Nanobody mutations against a deazaflavin-dependent oxidoreductase

The target was a bacterial deazaflavin-dependent oxidoreductase of the nitroreductase family.

Target sequence: MTAKGAKSGEAITTPLVCGREGEDCIVVGSKGGAPTHPTWLGNIKANPEVEVEVPTDGGTEKFKARAHVVDDRAERDRLYAEMTKIWPPFADYQKRTDRLIPVVRLERHQ

Starting nanobody, numbered sequentially along the chain: QVQLVESGGALVQPGGSLRLSCAASGFISSFQVIRWYRQAPGKEREWVAGMATFFGPTSYEDSVKGRFTISRDDARNTVYLQMNSLKPEDTAVYYCNVWRLSDYWGQGTQVTVSS

Here is the predicted structure of the unmutated complex.
Amino acid sequence: MTAKGAKSGEAITTPLVCGREGEDCIVVGSKGGAPTHPTWLGNIKANPEVEVEVPTDGGTEKFKARAHVVDDRAERDRLYAEMTKIWPPFADYQKRTDRLIPVVRLERHQ
Amino acid sequence: QVQLVESGGALVQPGGSLRLSCAASGFISSFQVIRWYRQAPGKEREWVAGMATFFGPTSYEDSVKGRFTISRDDARNTVYLQMNSLKPEDTAVYYCNVWRLSDYWGQGTQVTVSS
Repeated sequence: MTAKGAKSGEAITTPLVCGREGEDCIVVGSKGGAPTHPTWLGNIKANPEVEVEVPTDGGTEKFKARAHVVDDRAERDRLYAEMTKIWPPFADYQKRTDRLIPVVRLERHQ
Repeated sequence: QVQLVESGGALVQPGGSLRLSCAASGFISSFQVIRWYRQAPGKEREWVAGMATFFGPTSYEDSVKGRFTISRDDARNTVYLQMNSLKPEDTAVYYCNVWRLSDYWGQGTQVTVSS
């Protein structure tokens, strides 16, 4: 995911495990269970228009997306559980911190 | 299409070691997560070990931690599971799996730990 820095305005690329729901990508701000949120969370809140790059067999696919932090607790918990199926350590990361690890939907543009 | 072929399953005595291999048809570096699962007779398939390919960490199910090691060889497009100090409860079919916005599975390799 490439997002614009909230203060600098420069493009910042962060490699993330990406879940899929329909045409959308799902990412989490786990930061390995660190006590503070990742800086990219503040960046997407300030500038929610991002570029997503997904590896393919012969290269990458790129698309534009709008980032939405999932505010509904029940929906956040459902999506986090789906992400834990992809990378089981996400469950342990949530146990390591008091912060609610954010779930972010990357909604693909048309 | 991603193809995965597991090998190295065998019959071993308790306390023994095995190394499982998983040959991939595509580049391992193109997958987000690489995982090993196992399924014992009459049980559901369970996660055993995993590797996040682009930010580096490995992780293990508690009952295998310290005994099993996941690794990869990008030049050979092969993933490994080194299994040490094997116990009868490790008896299962072991499956290689990769994640890239969907699951891709191998057909499995049988590991039997018996005296």

All structures and binding outcomes here were computed, and none was measured.

The first design carried A52I in the nanobody's CDR2 and came out ahead in the prediction. Alanine had touched the target's W87, while isoleucine also reached V17, probably filling more of the space between these hydrophobic side chains. This design became the template, the basis for further mutations and comparisons.

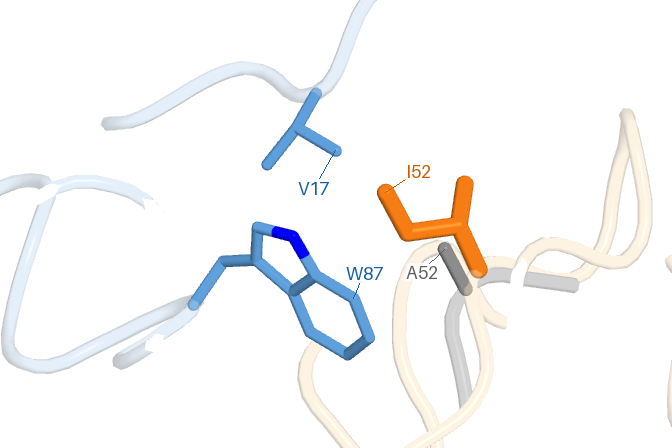
A52I beside the target's V17 and W87, with the old side chain in gray, the new one in orange and target residues in blue. These views use one predicted model apiece and draw its polar contacts as dashes; the text goes by what most predictions agree on, which may be fewer bonds.

With V33Y in CDR1, predicted affinity was far lower. Valine had nestled against the target's V17 and W87, but the tyrosine design could not be placed reliably on the target. The ring may have been too bulky for that space, and the template kept valine.

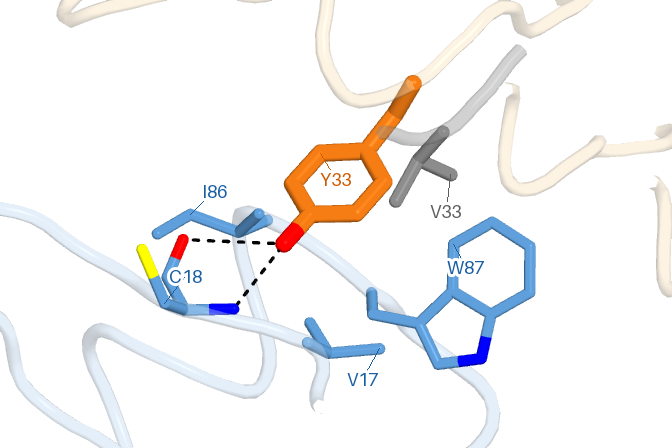
V33Y with the target's V17, C18, I86 and W87.

S59G in CDR2 left predicted affinity about unchanged. Serine had rested against the target's W87 and P89, which glycine only grazed, so that packing apparently contributed little. The mutation was not retained.

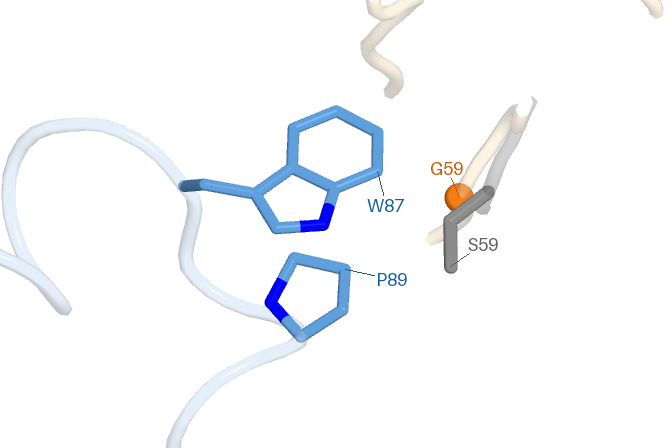
S59G beside the target's W87 and P89.

A design combining S29D and R35G in CDR1 with G50P in CDR2 came out behind in the prediction. Position 29 made no lasting contact either way, and proline added packing against the target's W87 and P89. Glycine, however, gave up arginine's hydrogen bonds to the backbone of the target's K85 and I86, while the nanobody's W99 and L101 lost their hold on C18. Those losses may have outweighed the new packing, and the template stood.

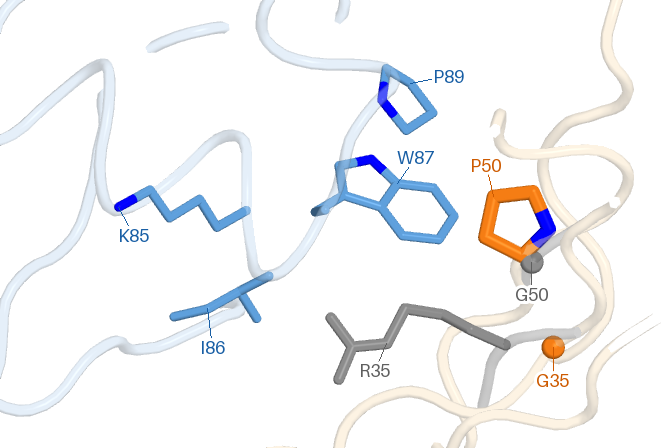
G50P and R35G with the target's K85, I86, W87 and P89.

P57T in CDR2 raised predicted affinity. Proline and threonine both only brushed the target's W87, so the contacts did not explain the gain. Releasing proline's constraint on the backbone may have helped the loop settle. T57 joined I52 in the template.

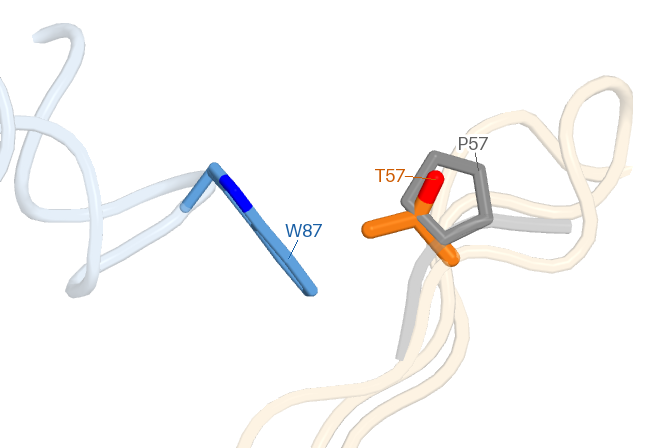
P57T near the target's W87.

Predicted affinity fell sharply when Q32Y and V33R in CDR1 were paired with F54S in CDR2. In the template, Q32 had hydrogen-bonded to the backbone of the target's C18, V33 had met V17 and W87, and F54 had covered P15, L16 and V17. The new design had no dependable binding mode and was dropped. A long, charged arginine in valine's hydrophobic niche was a plausible cause, though it was not tested alone.

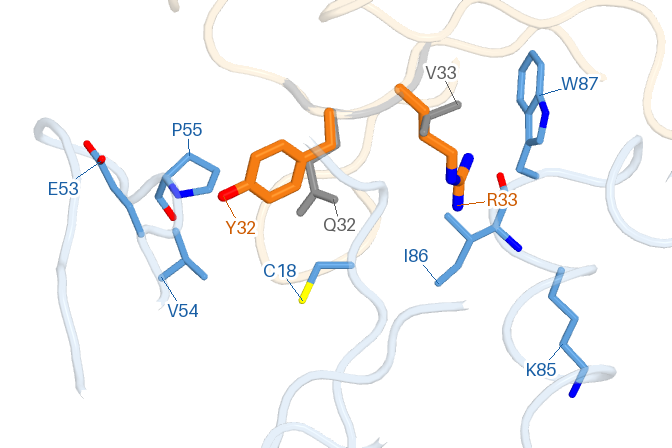
Q32Y and V33R, laid onto the template's pose, with target residues including C18, P55, I86 and W87.

The CDR2 combination G50Y, I52F and F55L finished far behind the template in the prediction. Tyrosine lay against the target's W87 and P88, phenylalanine extended position 52's reach to P15 and L16, and leucine preserved contact with P15. Meanwhile, the nanobody's framework residue W47 lost P89, and its F54 lost L16 and V17. The added rings may have crowded their neighbors, and none of the mutations was kept.

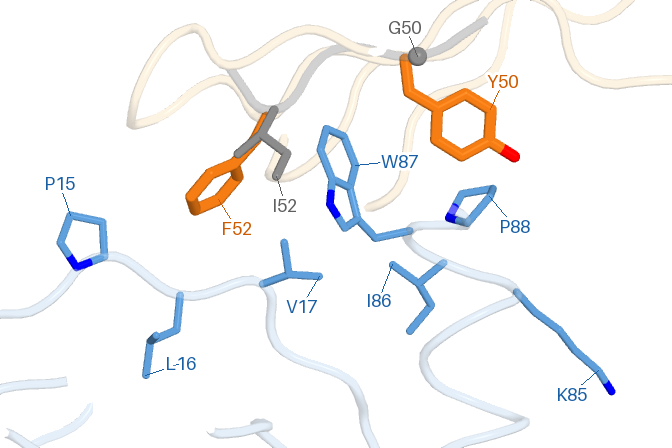
I52F and G50Y with target residues including P15, V17, W87 and P88.

F54L and T57I in CDR2, together with L101T in CDR3, lowered predicted affinity. Leucine at 54 only skimmed the target's P15, and position 57 remained marginal. At 101, leucine had touched the target's C18, R20 and V54, whereas the shorter threonine held only R20. The nanobody's V33, R35 and W99 also lost contacts, suggesting a generally looser fit. The template was unchanged.

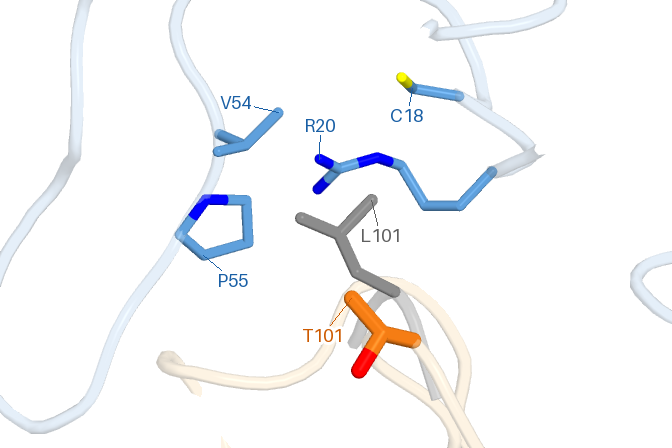
L101T with the target's C18, R20, V54 and P55.

The next design introduced S30T in CDR1, S59D in CDR2 and W99D in CDR3, and its predicted affinity was much lower. Positions 30 and 59 kept their contacts, although 59 now held a charge beside the target's W87 and P89. Tryptophan at 99 had hydrogen-bonded to the target's C18 backbone and leaned on G19 and I86, while aspartate hardly reached I86. Trading a large ring for a small, charged group probably suited this nonpolar patch poorly. The design was discarded.

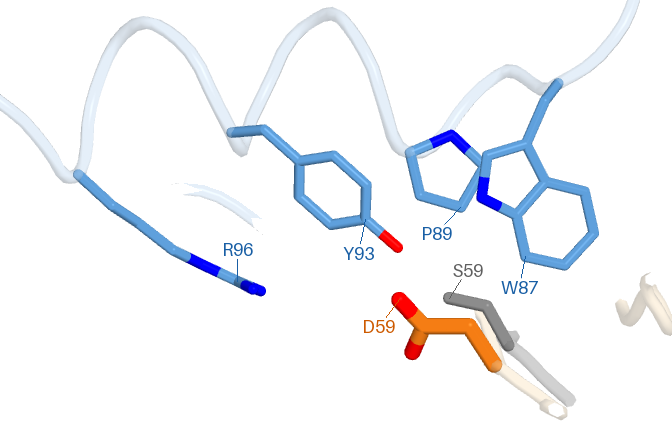
S59D with the target's W87, P89, Y93 and R96.

V33A in CDR1, T58Y in CDR2 and S102T in CDR3 together came out behind in the prediction. Alanine lost the target's V17 and scarcely met W87, tyrosine gave up a faint touch on W87, and position 102 stayed out of steady contact. An underfilled space at 33 seemed the likeliest explanation, though the mutations were not separated. The template stayed as it was.

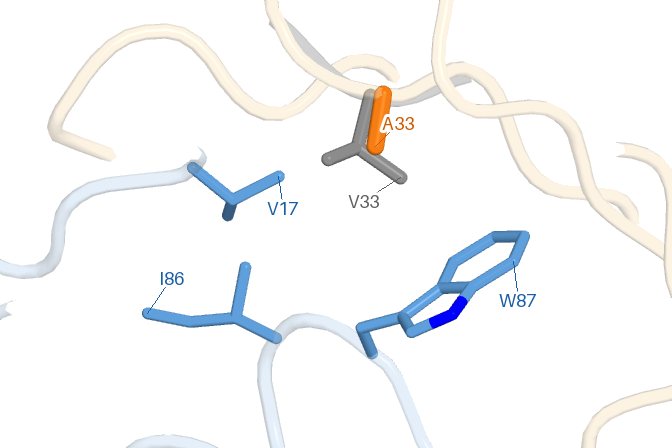
V33A with the target's V17, I86 and W87.

T58I in CDR2 made no real difference to predicted affinity. Both side chains had only a glancing contact with the target's W87, so the extra hydrophobic surface presumably had little to cover. Threonine stayed.

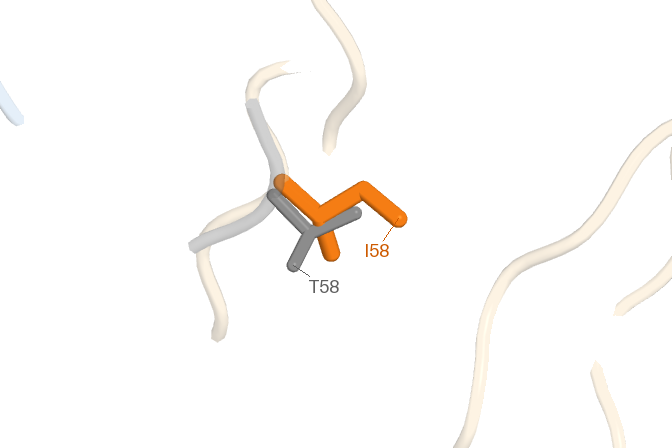
T58I, with no target residue close enough to be drawn.

For F54Y in CDR2, the prediction was about level with the template. Tyrosine kept the target's P15 but lost L16 and V17, which suggested that those contacts were dispensable while an aromatic ring still met the proline. The template retained phenylalanine.

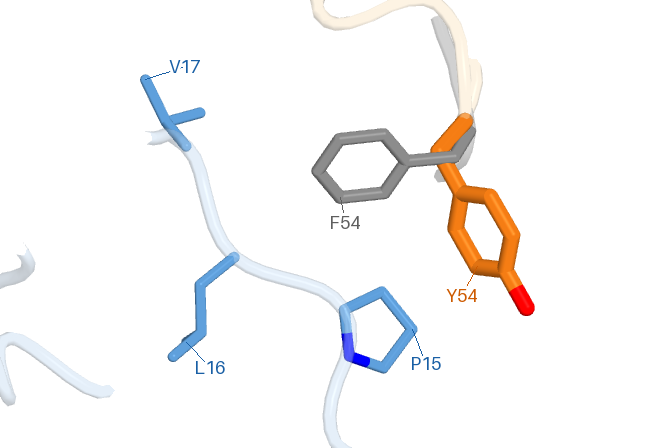
F54Y beside the target's P15, L16 and V17.

Predicted affinity was higher with R35K in CDR1 plus W99F and L101R in CDR3. Lysine preserved the hydrogen bonds to the backbone of the target's K85 and I86, whose carbonyls suit a positively charged donor. Phenylalanine kept I86 but gave up tryptophan's contact with G19 and hydrogen bond to C18. Arginine at 101 let go of the target's C18 and V54, forming a salt bridge with E23 and a hydrogen bond to the G22 backbone, despite lying against the like-charged R20.

Elsewhere, the nanobody's Q32 and R100 gained the target's P55 and T56, respectively, while its F54 lost L16 and V17. The new polar contacts may have driven the gain, but no mutation was isolated. All three entered the template.

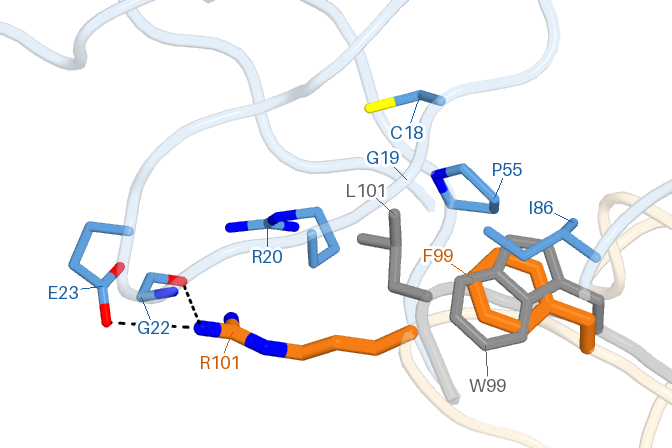
L101R and W99F with target residues including C18, R20, G22, E23 and I86.

I52L in CDR2 neither raised nor lowered predicted affinity appreciably. Leucine spanned the target's V17 and W87 as isoleucine had, although the nanobody's V33 slipped off V17. Either branched side chain seemed adequate, and isoleucine remained.

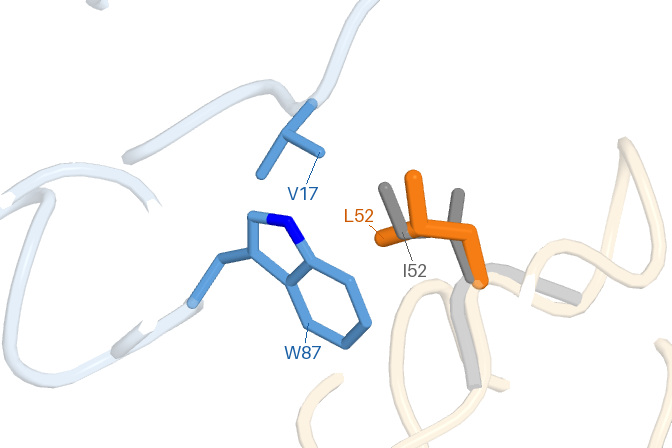
I52L with the target's V17 and W87.

Combining Q32Y and K35Q in CDR1 with F99I in CDR3 put the design far behind in the prediction. Position 32 still hydrogen-bonded to the target's C18 backbone but traded packing against C18 and P55 for V17. Neutral glutamine at 35 kept the hydrogen bond to I86 and lost the one to K85, while isoleucine at 99 still touched I86. The nanobody's V33 also lost V17, and R101 lost its bond to G22. Several weakened anchors may have added up, and the template was kept.

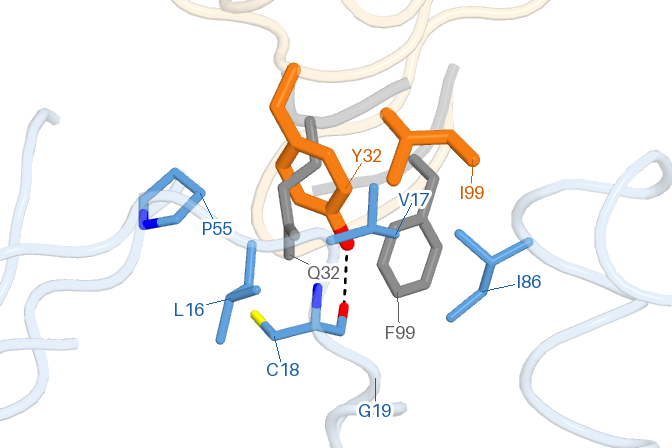
Q32Y and F99I with target residues including V17, C18, P55 and I86.

G50D in CDR2 sent predicted affinity far lower. Glycine had been just within reach of the target's W87, and with aspartate the model found no convincing placement for the nanobody. A carboxylate probably fitted badly in this confined, nonpolar spot, so glycine stayed.

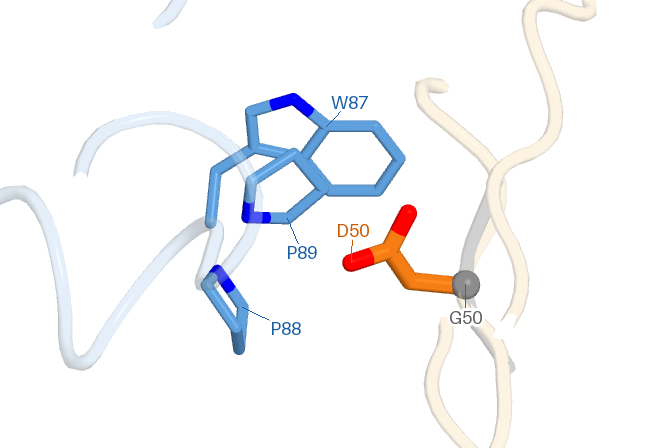
G50D, laid onto the template's pose, near the target's W87, P88 and P89.

With S30A in CDR1, F54I in CDR2 and F99W in CDR3, the design trailed in the prediction. Position 30 still grazed the target's P55 and T56, isoleucine held P15, and tryptophan held I86 without regaining its earlier hydrogen bond to C18. However, the nanobody's R100 lost packing against the target's D57, and R101 lost its bond to G22. A small shift of CDR3 may have been responsible, and the mutations were not adopted.

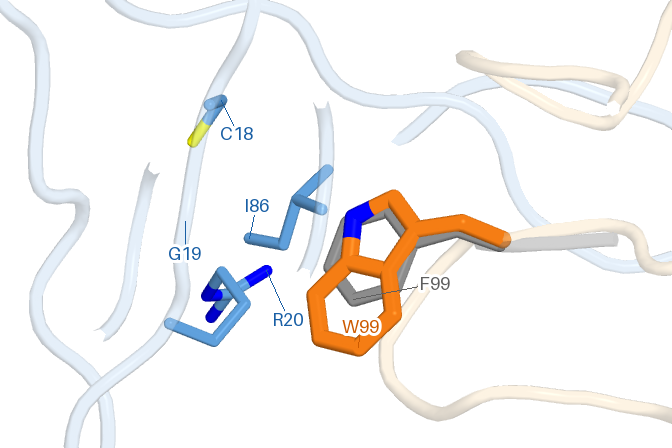
F99W with the target's C18, G19, R20 and I86.

The best design overall carried R35K, A52I, P57T, W99F and L101R. It came out far ahead of the starting nanobody in the prediction, with a confidently modelled interface.

Final sequence: QVQLVESGGALVQPGGSLRLSCAASGFISSFQVIKWYRQAPGKEREWVAGMITFFGTTSYEDSVKGRFTISRDDARNTVYLQMNSLKPEDTAVYYCNVFRRSDYWGQGTQVTVSS

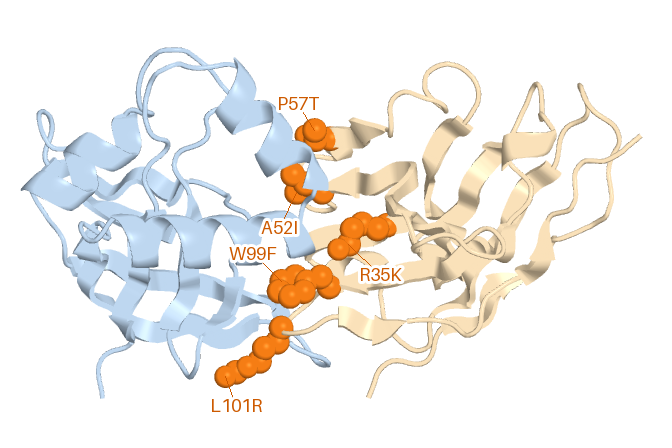
The final complex, with the target in pale blue, the nanobody in pale orange and the side chains that differ from the start as orange spheres.

The predictions for this target favored a closely fitted hydrophobic center, with valine at nanobody position 33 and isoleucine or leucine at 52 against the target's V17 and W87. Around it, aromatic rings at 47, 54, 55 and 99 covered the target's P88 and P89, P15 and I86. The favored polar anchors were Q32 on the target's C18 backbone, lysine or arginine at 35 on the K85 and I86 backbone, and arginines at 100 and 101 paired with the target's D57 and E23. Threonine was preferred to proline at 57, while 58 and 59 tolerated modest changes.

The clearest things to avoid, by these predictions, were a bulky ring at nanobody position 33 and a negative charge at 50. Combined mutations also cast doubt on shrinking 33, enlarging 50, removing the positive charge at 35 and abandoning the aromatic rings at 54 and 99.